The binder covers a largely helical surface of PhoU, the phosphate-specific transport system accessory protein from a Tissierellia bacterium. Leucine, valine and aromatic side chains form a hydrophobic patch there, bordered by arginines and a cluster of acidic residues.

Target sequence: MKLRANLDRRMTKIEHRLIKMTSLVEQSITRCMMSLKDNDDRLAISVVEDDRMIDQLEMNIEKNCVNVISLQQPIASDLREITAILKIITDLERIGDYSVNIAKIQISLDKGMGEETRYLEAMGDTTRVMLQKALASFIEKDIELAREAAKMDQQVDDMYEEYYHYQLERLMRDESSTEDLVPLLFTGRYLERVGDHIVNICERIIYMVEGINEYY

Starting minibinder, 89 residues: KESLRDRIKRFLRRMRRFHRRRRRRRRRSSSDSDDDDDDDDDDDDDDRGDDDDRDRERDEEEDEELDKELKELLREVKERKAARRQQER

Predicted structure:
């Protein structure tokens, strides 16, 4: 009885820290995209600087998970949850890194994104919704929310395809600056990567709840 | 020598092929897609299980190669901007 109650308390603390880490990552996506939209270098710099909080939380959660394994020797579904959390924090940290990379693109621009902001903003908004659904799925142990979020990655891919198809047509008509296009292609690539990592998170949640690997 | 413009076009075509291949793989592994009927038999007898792992690995390798090429494009853009700024002085 006391051993189980101690494990539950430690798991609850780890879960609360994971929720906080996910919130910080979502904020980084929002702020890096807002920095591009508003041509706001100071906001972009804050995204780069605040990544330390995400990195610190990853290390703290990992340490807490290792300590629980070592001291409490969890089995069955508790071990599945801890191993899922360990993998989820890796994906969250990578999403944070991609948000930092987007912020660094804003800092490197001589001008703002111009009129192409709509496509990239829509991609960013979609990844934020995906991450919100993934978090709700984790909290509620509701795998249908994870499945919904994973399927939304197709929308991110479709938006990027529409974007670069448009840009390819403009290049063929000699209507685009190649030097201005490359940073924006990077931004879209980083948002695709964010979507890919959210899909990984969704797959970990499904495994945590059902013990079955489901791939998207 | 291939121009930056032509390199970007080649990259975008390669990205398109990658996305089509990945979409096709994901439909094969998803039960909500409708399109592995028998008339699409051009590869059906030979690779339904073990080849999904190889296809996923190939897609991951191509994904990394696309990122490498995009990084090289960014480096060239930065070098061109730096060279132009020196000439303007």
């Amino acid at each position: 009885m006391k051993l189980r109650a101690n494990l539950d308390r430690r798991m609850t603390k780890i879960e609360h820290r994971l929720i906080k880490m996910t919130s910080l990552v979502e904020q980084s996506i929002t702020r890096c995209m807002m920095s591009l939209k508003d041509n706001d270098d100071r906001l972009a710099i804050s995204v780069v600087e605040d990544d330390r909080m995400i990195d610190q939380l990853e290390m703290n959660i990992e340490k807490n998970c290792v300590n629980v394994i070592s001291l409490q020797q969890p089995i069955a579904s508790d071990l599945r949850e801890i191993t899922a959390i360990l993998k989820i924090i890796t994906d969250l940290e990578r999403i944070g890194d991609y948000s930092v990379n987007i912020a660094k693109i804003q800092i490197s621009l001589d001008k703002g994104m111009g009129e192409e902001t709509r496509y990239l903003e829509a991609m960013g908004d979609t990844t934020r919704v995906m991450l919100q659904k993934a978090l709700a799925s984790f909290i509620e142990k509701d795998i249908e929310l994870a499945r919904e979020a994973a399927k939304m990655d197709q929308q991110v891919d479709d938006m990027y395809e529409e974007y670069y198809h448009y840009q390819l047509e403009r290049l063929m008509r000699d209507e685009s600056s190649t030097e201005d296009l490359v940073p924006l292609l990077f931004t879209g690539r980083y948002l695709e990567r964010v979507g890919d990592h959210i899909v990984n998170i969704c797959e970990r949640i499904i495994y945590m709840v059902e013990g079955i690997n489901e791939y998207y | 020598k291939e121009s930056l413009r032509d390199r970007i076009k080649r990259f975008l075509r390669r990205m398109r092929r990658f996305h089509r291949r990945r979409r096709r793989r994901r439909r094969r592994s998803s039960s909500d897609s409708d399109d592995d009927d028998d008339d699409d038999d051009d590869d059906d007898d030979d690779d339904r299980g073990d080849d999904d792992d190889r296809d996923r690995e190939r897609d991951e390798e191509e994904d990394e190669e696309l990122d490498k090429e995009l990084k090289e494009l960014l480096r060239e853009v930065k070098e061109r901007k730096a060279a132009r700024r020196q000439q303007e002085r």

All structures and binding outcomes here are computed predictions, not measurements.

At the start, binder helix 1 lays Ile8, Leu12 and Met15 along the hydrophobic patch and offers Arg22, Arg23 and Arg26 to the acidic cluster. Helix 3 sets Leu70 and Leu74 against target Phe186, while its Asp63 and Asp67 pair with target Arg189 and Arg193. Throughout, residues numbered above 100 belong to the target and the rest to the binder. Each variant is built on, and compared with, the best design so far, called the incumbent.

## Variant 1: position 13

Arg13→Gln leaves the ranking about the same. Neither side chain keeps a steady hold on the target from this helix 1 position, so the charge appears dispensable. The starting design remains the incumbent.

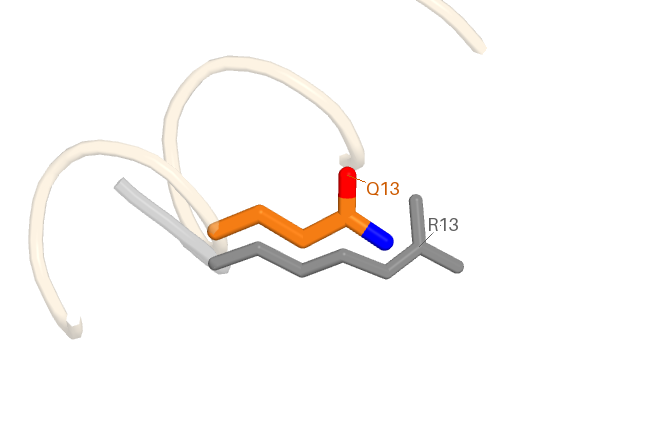
Arg13→Gln, with the old side chain gray and the new one orange; target residues, blue in close-ups, are too distant to appear here. Each close-up shows one of several predicted models, with close polar atoms joined by dashes; the text follows the consensus of the predictions, so the two can differ.

## Variant 2: positions 56, 70 and 81

With Arg56→Met, Leu70→Phe and Lys81→His, the modelled interface deteriorates sharply. Position 56 has no lasting target contact in either form. Phe70 meets the same Leu185, Phe186 and Arg189 as the leucine, while His81 only grazes Glu179, against which the lysine rests. An awkward fit of the larger ring or the loss of positive charge near Glu179 could be responsible, but the two cannot be separated. None is kept.

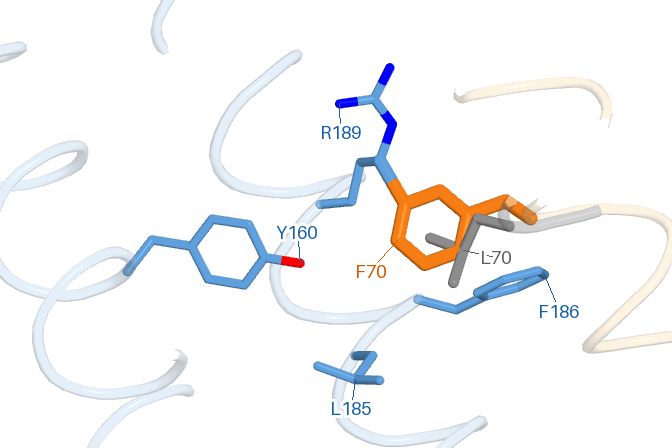
Leu70→Phe beside target Tyr160, Leu185, Phe186 and Arg189.

## Variant 3: position 15

Met15→Val ranks lower and is dropped. The shorter, branched side chain still touches Tyr160 and Tyr164 but no longer reaches Arg189. One turn along helix 1, His19 also loses its hydrogen bonds to Tyr164 and Glu192, so the cost may come through this neighbour.

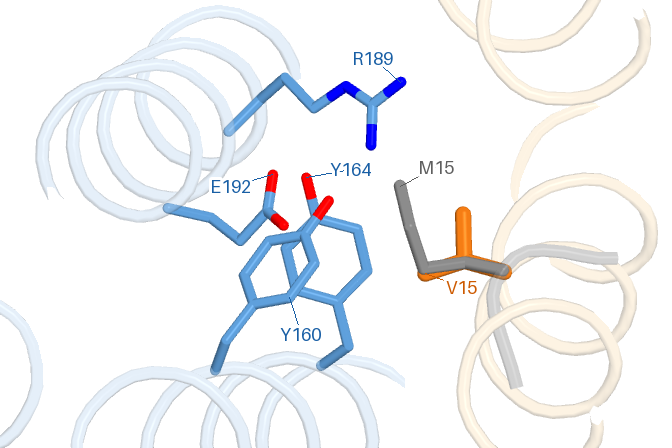
Met15→Val with target Tyr160, Tyr164, Arg189 and Glu192.

## Variant 4: position 84

Arg84→Asn ranks level with the incumbent, which stays. Near the end of helix 3, a salt bridge to Glu179 gives way to a glancing contact. That ion pair seems to contribute little, as is common at the edge of an interface.

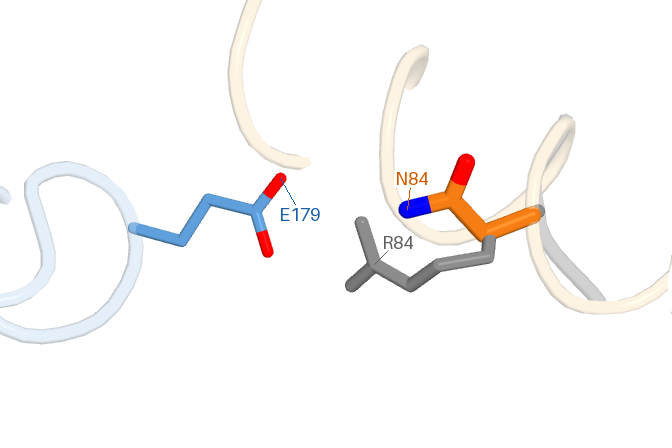
Arg84→Asn near target Glu179.

## Variant 5: positions 23, 74 and 84

Combining Arg23→Met, Leu74→Phe and Arg84→Ala gives a variant that ranks lower. Met23 lies against Gln154, giving up the arginine's salt bridges to Asp158 and Glu161. Phe74 retains Val182 and Phe186 and adds Pro183, while Ala84 lets go of Glu179. Binder His19 also loses its hydrogen bond to Tyr164. Variant 4 makes position 84 the less likely cause, though no replacement is isolated. The set is discarded.

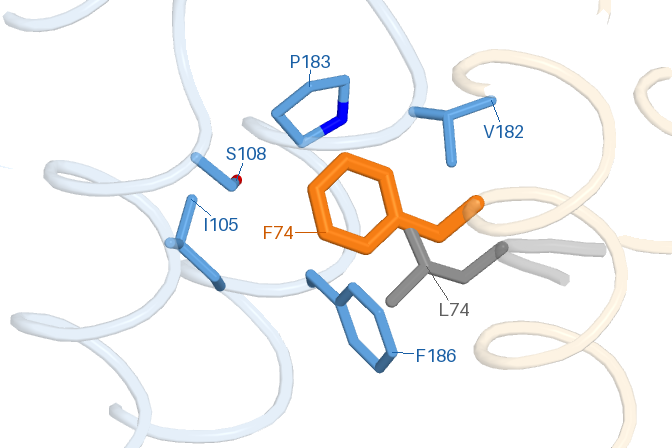
Leu74→Phe among target Ile105, Ser108, Val182, Pro183 and Phe186.

## Variant 6: positions 9, 12 and 64

Lys9→Ile, Leu12→Ile and Glu64→Arg make no appreciable difference to the ranking and are not retained. Both isoleucines stay on the hydrophobic patch, although position 9 loses Met172 and position 12 loses Leu168. Arg64 lacks the glutamate's faint contact with Arg193. A new salt bridge from binder Arg16 to Glu161 may offset these losses.

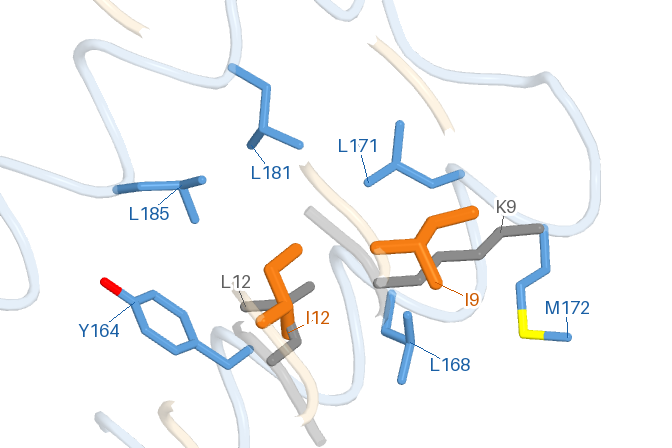
Leu12→Ile and Lys9→Ile facing target Tyr164, Leu168, Leu171, Met172 and Leu185.

## Variant 7: positions 4, 12 and 74

After Leu4→Met, Leu12→Tyr and Leu74→Pro, the modelled interface deteriorates. Met4 reaches Val182 as well as Thr178, and Tyr12 trades packing against Leu185 for a hydrogen bond to His165. Pro74 abandons Val182 and Phe186 and merely brushes Tyr190. Proline also lacks the backbone NH that a helix relies on, making it a plausible but unproven cause. The incumbent stands.

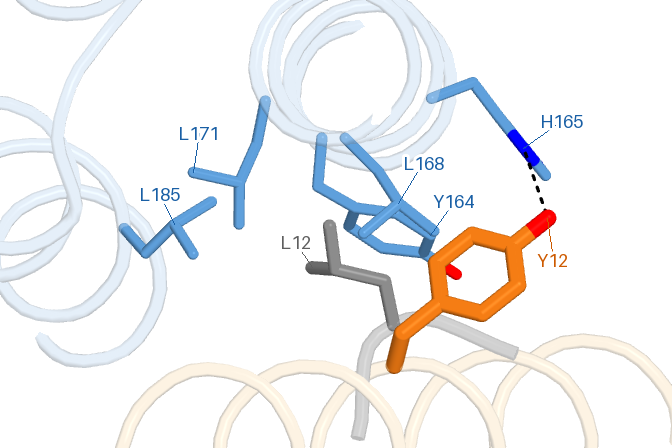
Leu12→Tyr with target Tyr164, His165, Leu168, Leu171 and Leu185.

## Variant 8: position 15

Met15→Lys ranks about even and is not adopted. The lysine keeps Tyr164, loses packing against Tyr160 and Arg189, and forms a salt bridge to Glu192, which may compensate for sitting near the like charge of Arg189. Unlike valine, it leaves the hydrogen bonds of binder His19 intact.

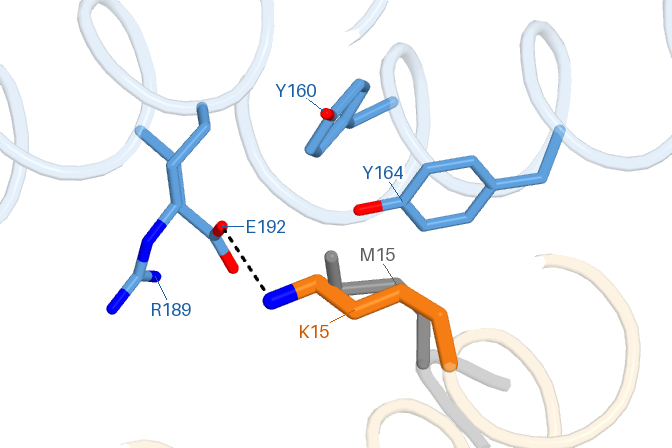
Met15→Lys amid target Tyr160, Tyr164, Arg189 and Glu192.

## Variant 9: positions 23, 26 and 74

With Arg23→Val, Arg26→Lys and Leu74→Tyr, the variant ranks higher and becomes the incumbent. Val23 exchanges the salt bridges to Asp158 and Glu161 for packing against Asp157. Lys26 leaves Tyr216 but keeps its bridges to Asp153 and Asp157 and adds Asp196. Tyr74 keeps Val182 and Phe186, gains Pro183 and hydrogen-bonds to Ser108.

Tyrosine seems suited to a hydrophobic site with a polar rim, since it carries the hydroxyl that phenylalanine lacks in variant 5. Still, the credit belongs to the set, which also outweighs the loss of the hydrogen bond between binder His19 and Tyr164.

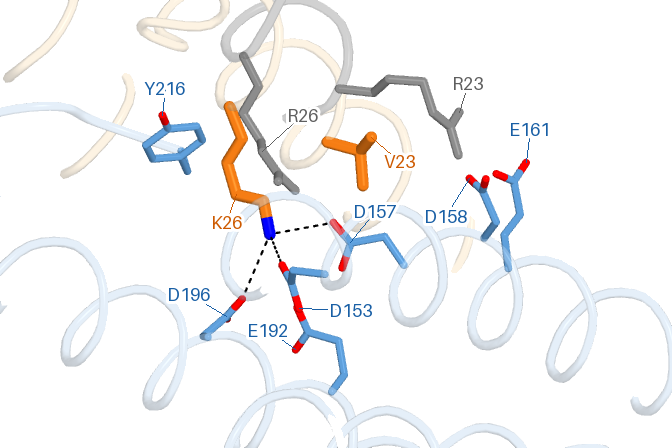
Arg26→Lys and Arg23→Val opposite target Asp153, Asp157, Asp158, Glu161, Asp196 and Tyr216.

## Variant 10: positions 22, 73 and 84

Arg22→His, Leu73→Met and Arg84→Glu together rank far lower and are rejected. In the incumbent, Arg22 bridges to Glu192 and Asp196, whereas the shorter, mostly neutral histidine finds no stable partner. Met73 touches Val182 as the leucine does, and Glu84 turns attraction to Glu179 into repulsion. Binder Ser31 also detaches from Glu214 and Tyr215. Poorer charge matching is the likely explanation, with each replacement's share unknown.

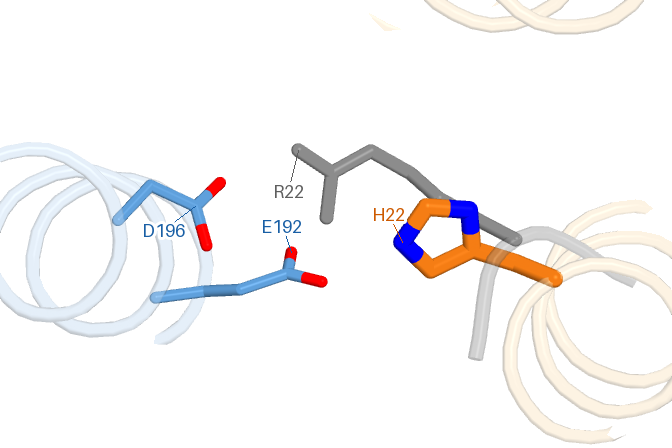
Arg22→His with target Glu192 and Asp196.

## Variant 11: position 16

With Arg16→Leu alone, the modelled interface improves. The arginine only skims Tyr164 and His165, while the leucine settles against both and against Glu161. A compact, helix-friendly hydrophobic side chain probably covers these rings better than a flexible charged one. Nearby, binder Met15 regains its contact with Tyr160, although Leu73 slips off Val182. Leu16 joins the incumbent.

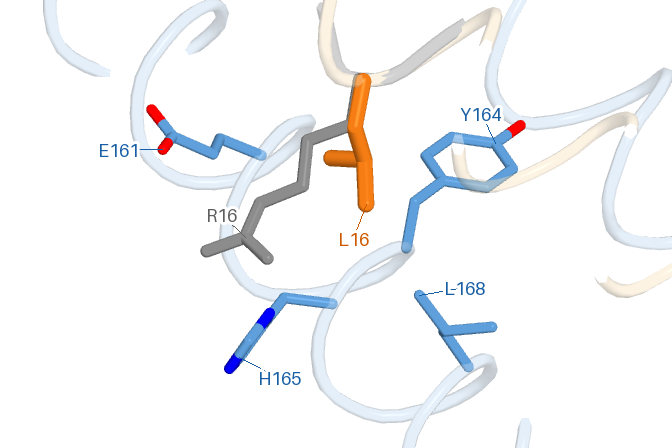
Arg16→Leu alongside target Glu161, Tyr164, His165 and Leu168.

## Variant 12: positions 9, 13 and 71

The variant carrying Lys9→Ile, Arg13→Gln and Lys71→Gln ranks on a par with the incumbent and is set aside. Position 9 still lies against Leu168, Leu171 and Met172, position 13 against Leu168, and position 71 against Phe186. These partners are nonpolar, which may explain why the positive charges are not missed.

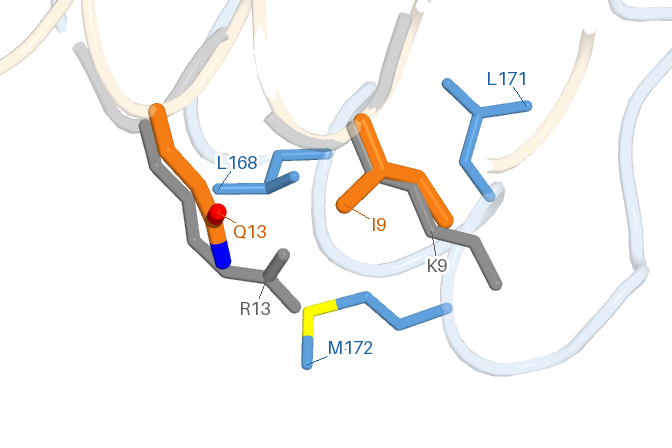
Lys9→Ile and Arg13→Gln near target Leu168, Leu171 and Met172.

## Variant 13: positions 12, 58 and 77

Under Leu12→Ile, Arg58→Gly and Val77→Ala, the ranking holds steady. Ile12 preserves the leucine's contacts with Tyr164, Leu168 and Leu185, and position 58 has no persistent partner before or after. Ala77 keeps Glu179 but loses Val182, perhaps balanced by a new salt bridge from binder Lys81 to Asp180. Nothing carries forward.

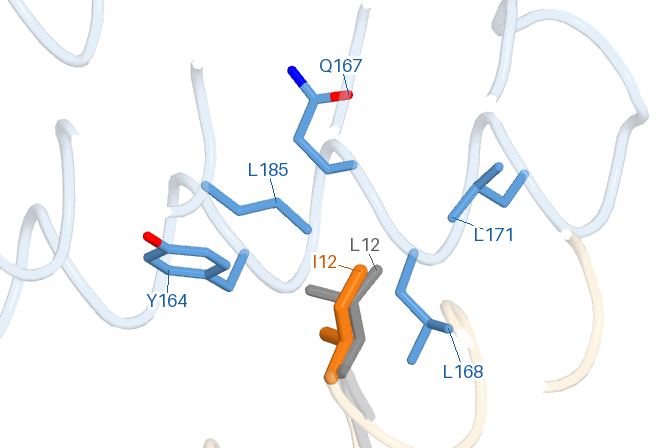
Leu12→Ile with target Tyr164, Gln167, Leu168, Leu171 and Leu185.

## Variant 14: position 9

Lys9→Ile by itself ranks about the same, so the lysine stays. Either side chain covers Leu168, Leu171 and Met172, suggesting that lysine serves here through its hydrocarbon stem.

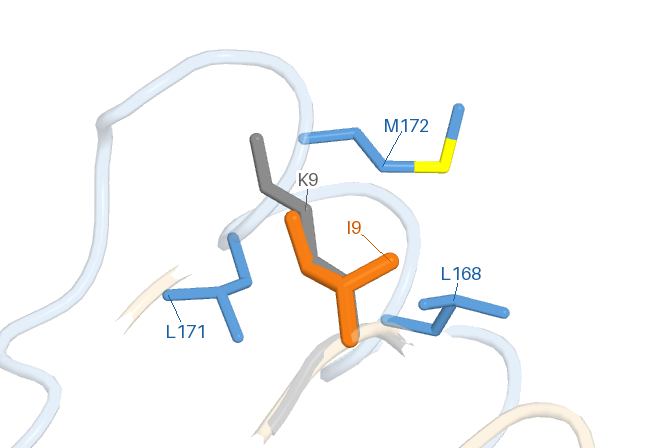
Lys9→Ile against target Leu168, Leu171 and Met172.

## Variant 15: positions 9, 15 and 29

Lys9→Ile, Met15→Val and Ser29→Arg leave the ranking essentially unchanged and are not kept. Ile9 holds the lysine's partners, Val15 keeps Tyr160 and Tyr164, and position 29 only brushes Tyr215 either way. Valine may be less costly than in variant 3 because this incumbent already lacks the Met15 contact with Arg189 and the His19 hydrogen bonds lost there. Compensation by the other replacements is also possible.

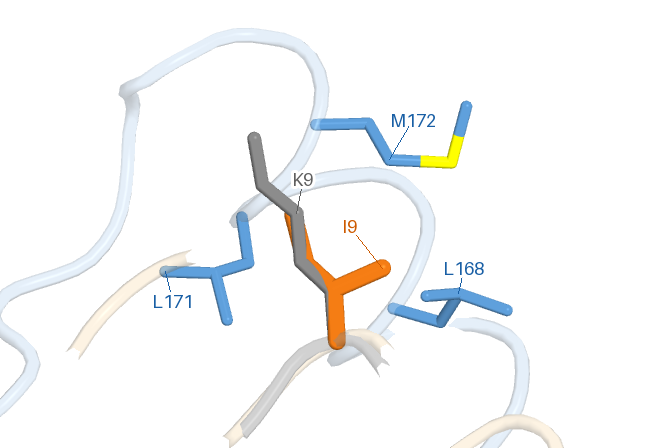
Lys9→Ile shown with target Leu168, Leu171 and Met172.

## What the predictions favor

The best design is variant 11, which carries Arg16→Leu, Arg23→Val, Arg26→Lys and Leu74→Tyr. It ranks far higher than the start, and its interface is predicted with confidence.

Final sequence: KESLRDRIKRFLRRMLRFHRRRVRRKRRSSSDSDDDDDDDDDDDDDDRGDDDDRDRERDEEEDEELDKELKELYREVKERKAARRQQER

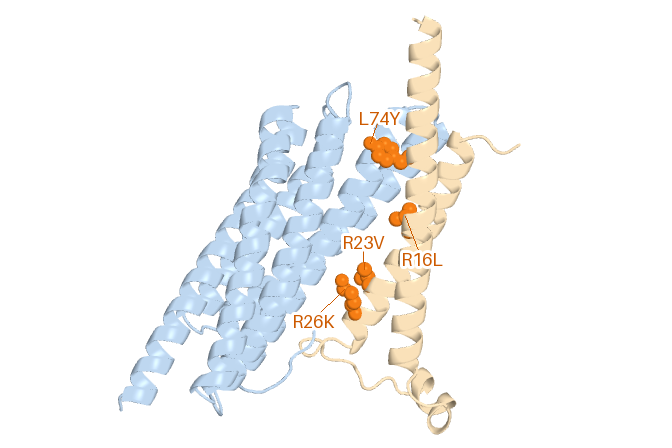
The final complex, with the target pale blue, the binder pale orange and side chains that differ from the start as orange spheres.

On binder helix 1, the predictions favor a nonpolar stripe at positions 8, 12, 15 and 16, facing target Tyr160, Tyr164, Leu168, Leu171 and Leu185. Leu16 is the only gain traced to a single replacement. Further along, long positive side chains at 22 and 26 suit the acidic cluster, with valine accepted at 23.

On helix 3, the favored arrangement places leucine at 70 against Leu185 and Phe186, and tyrosine at 74 between the hydrophobic patch and Ser108. Binder Asp63 and Asp67 complement the target's arginines, although they, like Ile8, are never varied. Positions 9, 13 and 71 tolerate uncharged side chains, and 84 tolerates asparagine.

The predictions argue against histidine at 22, an acid at 84, proline at 74, aromatic rings at 12 or 70, and histidine at 81, though each warning comes from a combined variant. Valine at 15 calls for caution, because its cost appears to depend on the surrounding design.